Antibody variants against a thioesterase superfamily protein

The surface this antibody covers is a patch of beta strands with neighbouring helices and loops, where aromatic and other nonpolar side chains lie among charged ones. It belongs to a thioesterase superfamily protein from Sphingobacteriaceae, and the binder is an Fv, a pair of heavy and light variable domains. All structures and outcomes here are computed predictions, and none comes from an experiment.

Target sequence: MAPNIANFKYFTPIHIRFSDMDAFGHVNNAVYLTYFEIARGDYWRHIIQWDWDEMGIILGRSEIDYKKPITLDDEIKCYVRTSRVGNSSFDVEYILMRVKDEKEEVCTTGKTVCISYDYKAGKSSPIPKAQRKRMIDYDEPKLIMNS

Starting design: VH: QVQLVQSGAEVKKPGSSVKVSCKASGGFSDGDAISWVRQAPGQGLEWMGWIILFNGYTNYAQKFQGRVIITADESSNTAYMELNSLKSEDTAVYYCAKGLGPDGYYREPLSGSNLDIWGQGTMVTVSS VL: DIVLTQTPLSLPVSLGDQASISCRSSQSLEGSVGYNNVHWYLQKPGQSPKLLIYKTSDRASGVPDRFSGSGSGTDFTLKISRVEAEDLGVYFCSQLTPSLRITFGAGTKLELK

Here is the predicted structure of the unmutated complex.
């Protein structure tokens, strides 16, 4: 099911750089993952308040659907939300929205599967209680009891 | 409690540039968005642009695109607005403003648009 | 471009009157998450603007409950239930556009008859 913009509250504006372009003047396909990383980093810092000294995060999977190319002159916002929360895993969804003539259109959708990870123990670990609560309160994600 | 303190009044000749500073007494956070708004004598408020400190994103009102440069220096807790190619109609009070309250109460992306904290204003006069 | 049109431009009142100021957006921002909001400011003579109302209806810290905001779609209103002398000045509405630009209305001067 494609992400619905109506479910998103948070976004980060994305600075499109000349170095992001391929030879055809479109954002290189791999660079889109960097845009997701920028937006989720901002979101984790300010909304979820992830405590990196307490717990890490590793990515298990990335999915991206390229609907419309992005070019250098585009005004782009990356919307981000936690869409699904398990015991140690959680999904983050993304929409890259282009703004033109004060109207928004979807360019790209994506999802990352994130895993709460204890680097010292070398294993996945439950999402810390405070961060779990903030994810649930802010985005009302689907809750999964076995992951 | 954050206070924004701006540099002093300036008198400039047409064709020159001005750079106004805005220092946060309690410091900026990387989530802050710093706007610049001007007001010509007897006129309304005119948003010029902003910078979001987290990633350095800038956006400018179309009227000022190409003439205004908004920057920030995190080490000095100071934001700057530079307006180039000055004309007499640029005579105005220039304000900096931010959307986060003194205690960071408005830390959502859209709250950066509700300008809670304002500097005292800097009068820039452009005359021959 | 999204334009905010304020009416009236001048609002003469007596102290104790109710006052109502309109802000109309040239486009409805409903359907865009978080953009269907108007903010209100008061600028007293010789002072910087002061935020009164944000997100259409939320009072900023220290703002008396005689100030209220409402609206949706293209039509937004600021009401003062009982005007006091400290309320005199120029009121501005503002809005964040989808292109991440802030626009202001032209202002409404609240002044004594």
């Amino acid at each position: 099911m494609a992400p619905n913009i109506a479910n998103f509250k948070y976004f980060t504006p994305i600075h499109i750089r000349f170095s992001d372009m391929d030879a055809f003047g479109h954002v290189n396909n791999a660079v889109y993952l960097t845009y997701f990383e920028i937006a989720r980093g901002d979101y984790w810092r300010h909304i979820i308040q992830w405590d990196w000294d307490e717990m890490g995060i590793i990515l298990g999977r990335s999915e991206i659907d390229y609907k419309k190319p992005i070019t250098l002159d585009d005004e782009i916002k990356c919307y981000v939300r936690t869409s699904r929360v398990g015991n140690s895993s959680f999904d983050v969804e993304y929409i890259l929205m282009r703004v033109k003539d004060e109207k928004e259109e979807v360019c790209t959708t994506g999802k990352t599967v994130c895993i709460s990870y204890d680097y010292k123990a070398g294993k996945s670990s439950p999402i810390p209680k405070a961060q779990r609560k903030r994810m649930i309160d802010y985005d009302e994600p689907k809750l999964i009891m076995n992951s | 409690q954050v206070q924004l303190v701006q540099s002093g009044a300036e008198v400039k000749k047409p064709g020159s540039s001005v750079k106004v500073s805005c220092k946060a007494s309690g410091g900026f956070s990387d989530g802050d968005a710093i706007s610049w708004v001007r007001q010509a004598p007897g006129q309304g408020l005119e948003w010029m642009g902003w910078i979001i400190l987290f990633n350095g994103y800038t956006n400018y009102a179309q009227k000022f695109q190409g003439r205004v440069i908004i920057t920030a220096d995190e080490s000095s807790n100071t934001a700057y607005m530079e307006l180039n190619s000055l004309k007499s109609e640029d005579t105005a009070v220039y304000y900096c403003a931010k959307g986060l309250g003194p205690d960071g109460y408005y830390r959502e992306p859209l709250s950066g648009s509700n300008l809670d904290i304002w500097g005292q204003g800097t009068m820039v006069t452009v005359s021959s | 471009d999204i334009v905010l049109t304020q009416t009236p431009l001048s609002l003469p009142v007596s102290l104790g009157d109710q006052a109502s100021i309109s802000c109309r957006s040239s486009q409805s921002l409903e359907g865009s998450v978080g953009y269907n909001n108007v903010h209100w400011y008061l600028q007293k003579p010789g002072q910087s603007p002061k935020l009164l109302i944000y997100k259409t209806s939320d009072r900023a810290s220290g703002v008396p409950d005689r100030f209220s905001g409402s609206g949706s779609g293209t039509d937004f209103t600021l009401k003062i239930s009982r005007v006091e002398a400290e309320d005199l000045g120029v009121y501005f509405c503002s809005q964040l556009t989808p292109s991440l630009r802030i626009t202001f209305g032209a202002g409404t001067k609240l002044e004594l008859k």

Binder residues carry H: or L: for the heavy or light chain, and residues without a prefix are the target's. Numbering runs sequentially along each chain, not by an antibody scheme. Each round alters the working design, meaning the best one so far.

What would you expect H:Pro109Val, in CDR-H3, to do to the strength of binding, if anything?

Prediction: Probably nothing. The proline rests against the target's Phe11, whereas valine finds no lasting partner. Elsewhere in the loop, H:Tyr106 comes to lie against Tyr138, so one nonpolar contact may be making up for another. The swap is not kept.

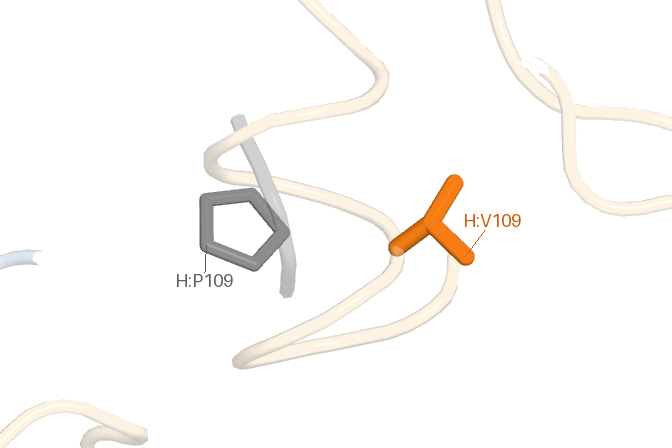
H:Pro109Val, with the old binder laid onto the new pose, the old side chain gray and the new one orange; target residues, blue in close-ups, are too distant to be drawn here. Dashes in these pictures mark polar contacts in a single prediction; some don't hold up in repeat predictions, and the text doesn't count them.

What is the net effect on binding when the working design takes H:Tyr57Lys, in CDR-H2?

Prediction: A large net loss. The tyrosine lies against the target's Pro13, and with lysine the antibody cannot be placed reliably on the target. Aromatic rings make good partners for proline, and a flexible, charged chain probably cannot supply the same flat surface. The tyrosine stays.

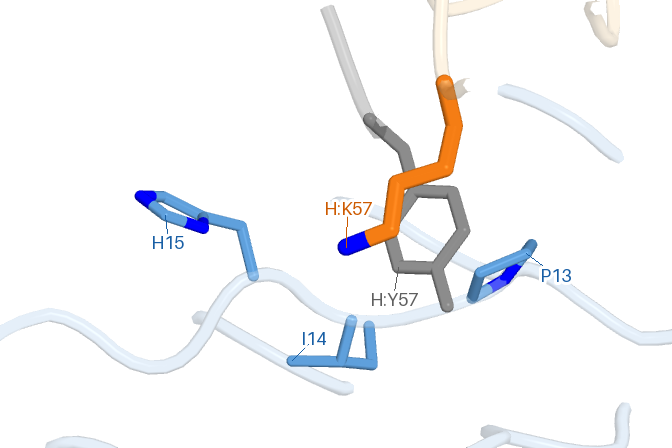
H:Tyr57Lys beside the target's Pro13, Ile14 and His15.

Is H:Arg107Lys + L:Ser99Pro, in CDR-H3 and CDR-L3, favourable or unfavourable for binding?

Prediction: Strongly unfavourable. Beforehand, H:Arg107 only grazes Ile47, while L:Ser99 hydrogen bonds to Glu102 through both backbone and side chain. The variant has no trustworthy bound structure. Proline lacks both a hydroxyl and a backbone NH, which makes it the likelier cause, though the swaps are not tested apart. Both are dropped.

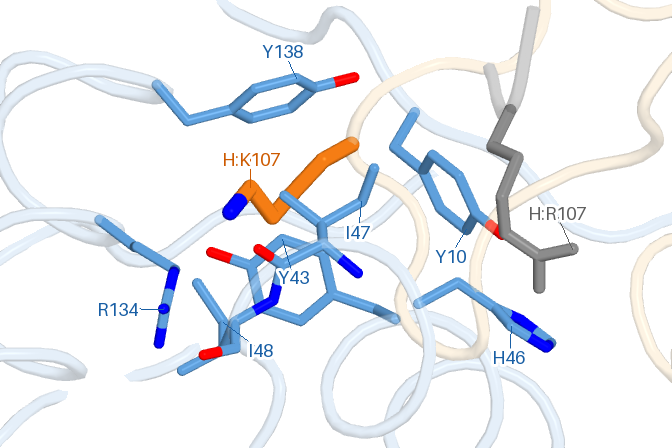
H:Arg107Lys laid onto the earlier pose, among target residues including Tyr10, His46, Ile47 and Tyr138.

How would you expect L:Leu100Phe, in CDR-L3, to change the strength of binding?

Prediction: It probably weakens it greatly. The leucine nestles against Phe11, Pro13 and Lys77, and with phenylalanine no dependable binding arrangement emerges. Both side chains are hydrophobic, so the trouble is presumably shape: a larger, rigid ring may not fit where a branched chain does. The leucine is retained.

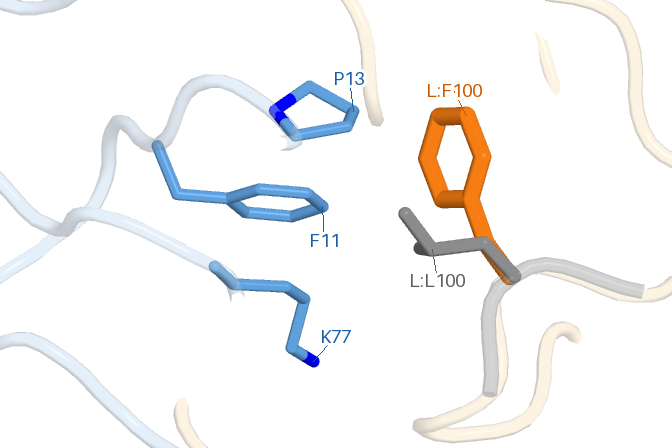
L:Leu100Phe with the target's Phe11, Pro13 and Lys77.

What is the net effect of H:Pro109Glu + L:Val33Leu, in CDR-H3 and CDR-L1?

Prediction: A large net loss in binding. In the working design the proline touches Phe11 and the valine touches Ile5, but the variant's placement is too uncertain to assign contacts. Glutamate might be repelled by the nearby Asp42, or leucine might crowd the area around Ile5. This round cannot separate the two, and neither is kept.

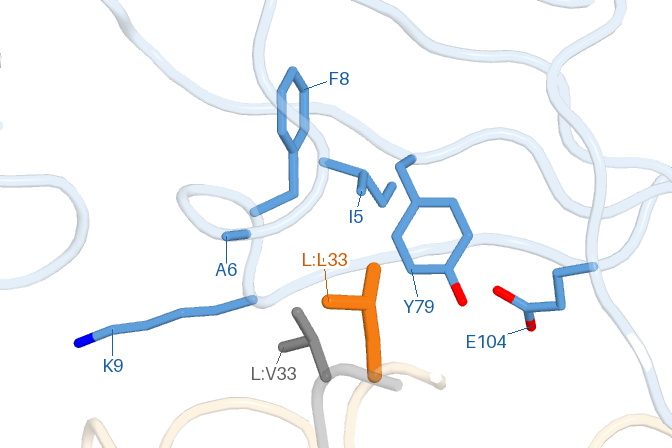
L:Val33Leu with target residues including Ile5, Ala6, Phe8 and Tyr79.

Is H:Pro109Arg, in CDR-H3, favourable or unfavourable for binding?

Prediction: Favourable. Where proline meets only Phe11, arginine lies along both Tyr10 and Phe11, hydrogen bonds to Tyr10 and to the backbone of Phe11, and forms a salt bridge with Asp42. In the light chain, L:Tyr35 gains a hydrogen bond to Tyr79 and L:Pro98 reaches Glu104.

Arginine seems to suit this spot because its long stem can rest on aromatic rings while its positive tip donates hydrogen bonds and pairs with an acid. The valine tried earlier has neither the reach nor the charge. H:Pro109Arg joins the working design.

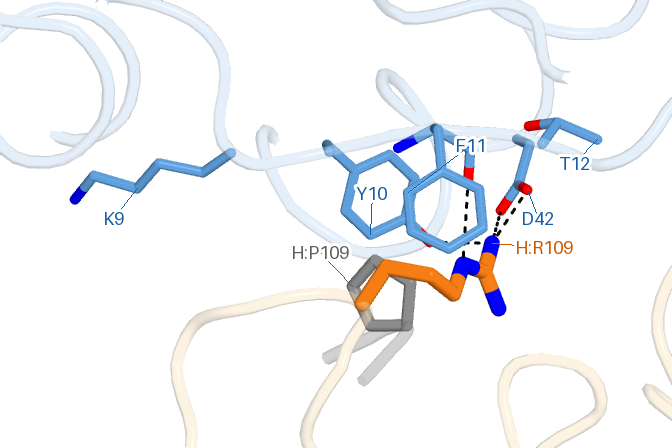
H:Pro109Arg with the target's Lys9, Tyr10, Phe11, Thr12 and Asp42.

What would you expect H:Gly31Val + L:Ser99Asp, in CDR-H1 and CDR-L3, to do to binding?

Prediction: Probably weaken it severely. The glycine's backbone hydrogen bonds to His46 and the serine bonds to Glu102, while the variant yields no credible complex. Aspartate would put a negative charge beside Glu102, and valine may strain a loop conformation that glycine permits. Either could be responsible, and the working design is unchanged.

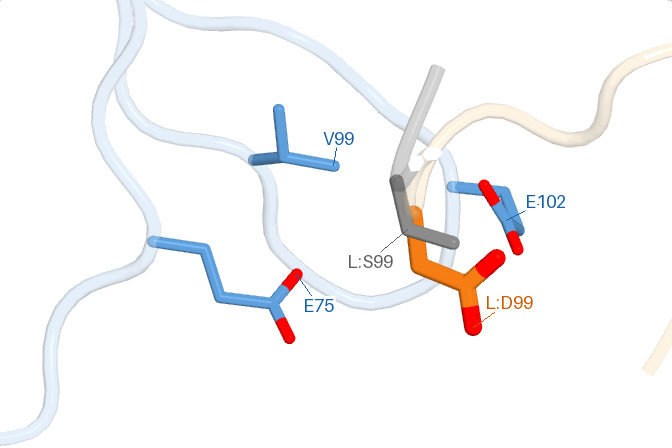
L:Ser99Asp laid onto the earlier pose, with the target's Glu75, Val99 and Glu102.

What is the net effect on binding of H:Arg107Tyr, in CDR-H3?

Prediction: A large net loss. In the working design, H:Arg107 makes a backbone hydrogen bond to Tyr138. Tyrosine instead settles against Tyr10, Phe11 and Pro13. Meanwhile H:Ile52 and L:Leu100 lose touch with Pro13, and L:Tyr35 loses its bond to Tyr79. The new ring appears to compete for a surface that other binder residues already cover, so its contacts come at their expense. The arginine stays.

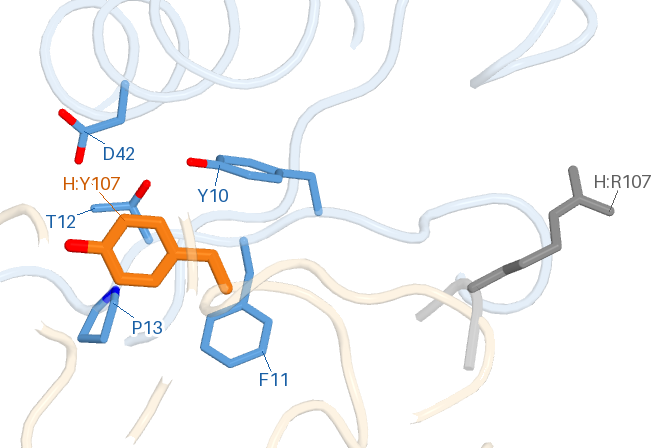
H:Arg107Tyr, with the old binder laid onto the new pose, near target residues including Tyr10, Phe11 and Pro13.

Is H:Arg109Thr + L:Thr97Leu, in CDR-H3 and CDR-L3, favourable or unfavourable?

Prediction: Unfavourable. Threonine keeps none of the arginine's links to Tyr10, Phe11 and Asp42. The light-chain leucine still leans on Glu102 but has no hydroxyl to bond with it. The antibody shifts, and the contacts of H:Asp30 with His46, H:Ile52 with Pro13 and L:Tyr35 with Tyr79 disappear. Both swaps remove polar interactions, so both may contribute, and neither is adopted.

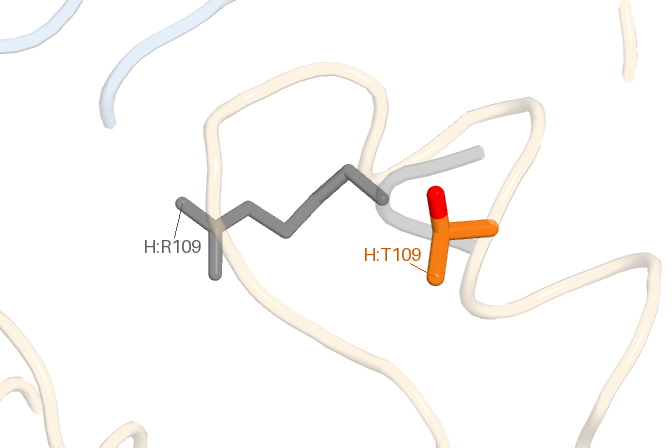
H:Arg109Thr, with the old binder laid onto the new pose and no target residue near enough to draw.

How would you expect H:Arg109Gly + L:Tyr35Lys, in CDR-H3 and CDR-L1, to affect binding?

Prediction: They probably weaken it a great deal. Glycine removes the side chain that spans Tyr10, Phe11 and Asp42, and lysine replaces a tyrosine that hydrogen bonds to Lys77 and Tyr79. Where this variant would sit is unclear. Besides the missing bonds, a positive charge near Lys77 could add repulsion. The pair is set aside.

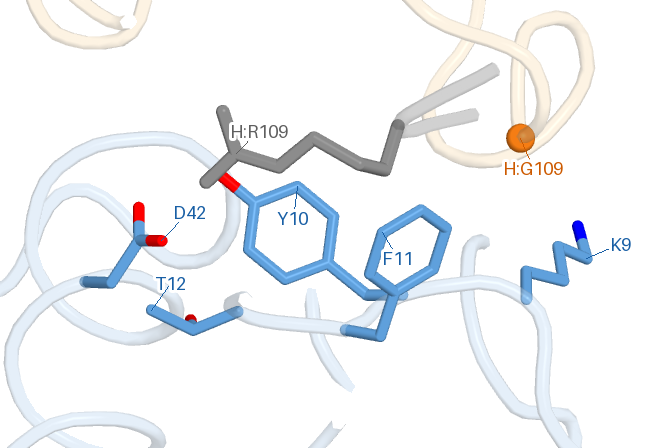
H:Arg109Gly laid onto the earlier pose, with target residues including Tyr10, Phe11 and Asp42.

What is the net effect of H:Phe54Leu + H:Arg109Ile, in CDR-H2 and CDR-H3?

Prediction: A large net loss in binding. Phenylalanine covers Asp42 and His46, but leucine reaches only Asp42. Isoleucine merely brushes Phe11 in place of the arginine's network. H:Arg107 picks up Lys9 and a hydrogen bond to the backbone of Phe8, yet H:Asp30 loses its bond to His46, H:Ile52 leaves Pro13 and L:Tyr35 lets go of Tyr79. Smaller nonpolar side chains seem unable to hold this region, although the blame cannot be divided. Neither swap is kept.

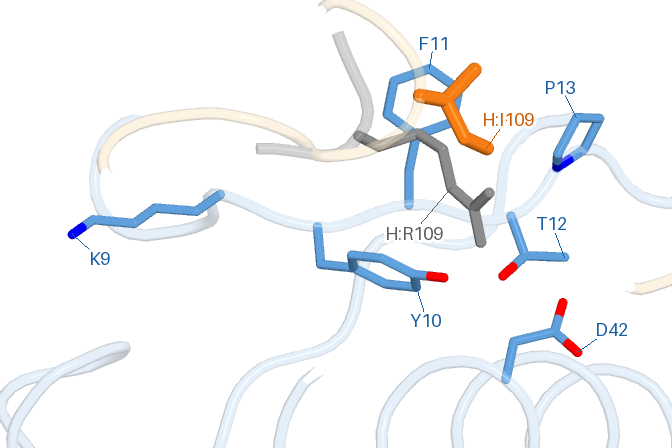
H:Arg109Ile with target residues including Tyr10, Phe11, Pro13 and Asp42.

Is H:Leu110Glu, in CDR-H3, favourable or unfavourable for binding?

Prediction: Unfavourable. Leucine sits against Phe11, whereas glutamate makes no consistent contact, and H:Ile52 also parts from Pro13. A carboxylate probably prefers water to an aromatic face, leaving that hydrophobic patch less well covered. The leucine remains.

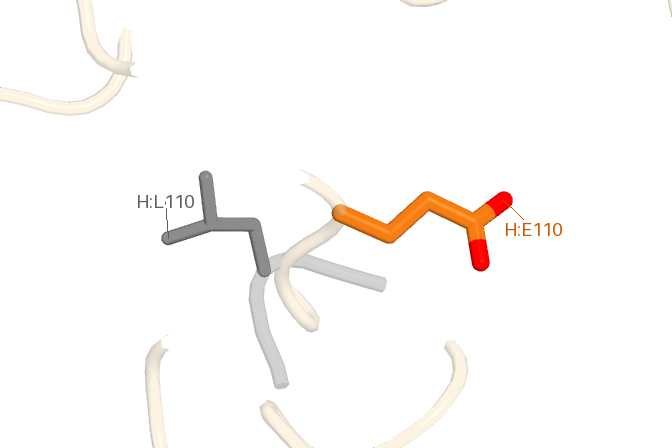
H:Leu110Glu, with the old binder laid onto the new pose and no target residue within drawing distance.

What would you expect H:Gly56Asp + H:Gly112Leu, in CDR-H2 and CDR-H3, to do to binding, if anything?

Prediction: Probably strengthen it greatly. H:Asp56 only skims His15, as the glycine does, and neither H:Gly112 nor H:Leu112 has a stable target contact. The gains come elsewhere: H:Tyr57 now meets Ile14, and H:Pro102 rests against Tyr10 and His46.

The swapped residues' own contacts do not explain the result. Replacing flexible glycines may steady the loops in a helpful shape, but that is an inference, and neither swap can be credited alone. Both enter the working design.

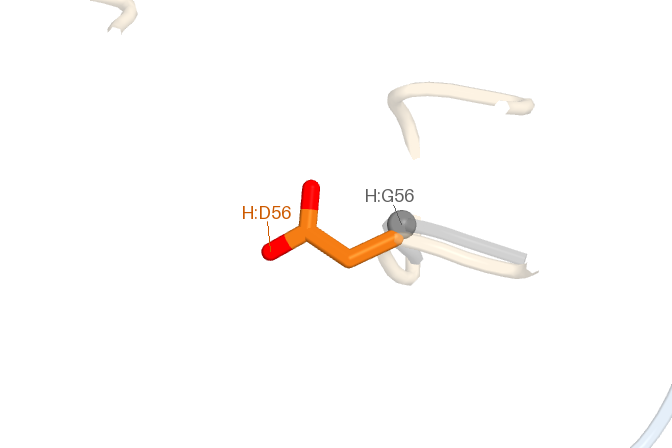
H:Gly56Asp, with no target residue near enough to draw.

What is the net effect on binding of H:Asp30Gln + H:Glu108Phe, in CDR-H1 and CDR-H3?

Prediction: A large net loss. H:Asp30 forms a salt bridge with Arg45 and a hydrogen bond to His46, while H:Glu108 makes only glancing contact with Lys9, Tyr10 and Tyr138. The variant cannot be positioned with any certainty. Neutral glutamine cannot keep the salt bridge, and a bulky phenylalanine might disturb the neighbouring H:Arg109. Either may matter, and both are discarded.

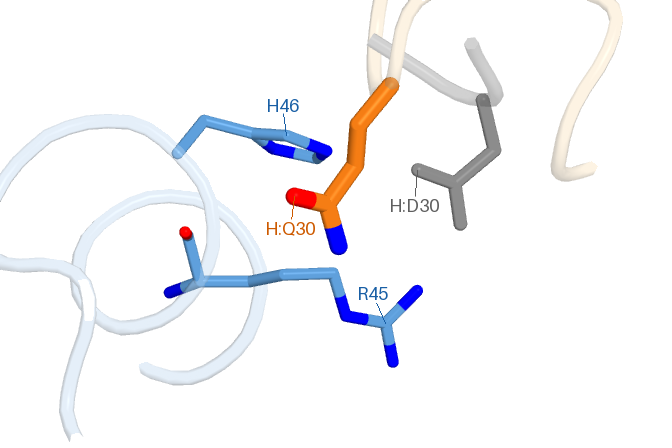
H:Asp30Gln laid onto the earlier pose, with the target's Arg45 and His46.

The best design overall carries H:Gly56Asp + H:Pro109Arg + H:Gly112Leu. It is predicted to bind far better than the starting design, and its interface is modelled with confidence.

Final design: VH: QVQLVQSGAEVKKPGSSVKVSCKASGGFSDGDAISWVRQAPGQGLEWMGWIILFNDYTNYAQKFQGRVIITADESSNTAYMELNSLKSEDTAVYYCAKGLGPDGYYRERLSLSNLDIWGQGTMVTVSS VL: DIVLTQTPLSLPVSLGDQASISCRSSQSLEGSVGYNNVHWYLQKPGQSPKLLIYKTSDRASGVPDRFSGSGSGTDFTLKISRVEAEDLGVYFCSQLTPSLRITFGAGTKLELK

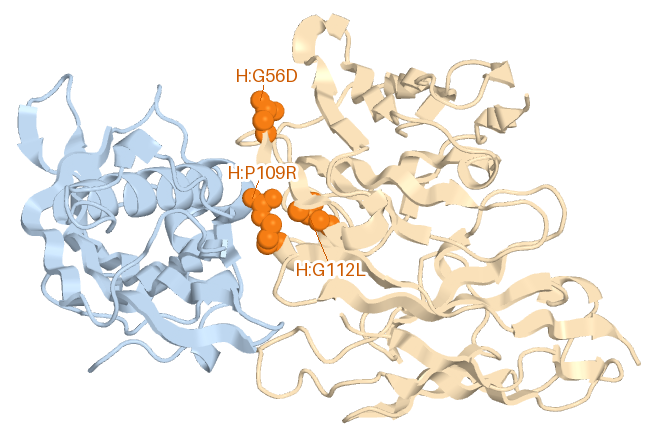
The whole final complex, with the target pale blue, the binder pale orange and the side chains that differ from the start as orange spheres.

What does this target want from a binder?

The predictions favour close nonpolar cover over Tyr10, Phe11 and Pro13. That means an aromatic ring at H:Tyr57, leucines at H:Leu110 and L:Leu100, and support from H:Ile52 and H:Pro102. H:Arg109, the only gain traced to a single swap, ties this patch to Asp42 with a long, positively charged side chain. Beside it, H:Phe54 lays a broad ring on the helix bearing Asp42, Arg45 and His46.

Around that core, the models favour matched polar partners: the acid H:Asp30 for Arg45, the base L:Arg101 for Glu75, and hydroxyls at L:Thr97 and L:Ser99 for Glu102 and at L:Tyr35 for Lys77. The case for these, as for H:Phe54, rests on modelled contacts and, where tried, paired swaps. H:Asp56 and H:Leu112 are favoured together, despite hardly meeting the target.

The predictions argue against lysine in place of H:Tyr57, glutamate in place of H:Leu110, and aromatic rings in place of L:Leu100 or H:Arg107. Less directly, they also warn against giving up H:Arg109 or the hydrogen bonds to Glu102.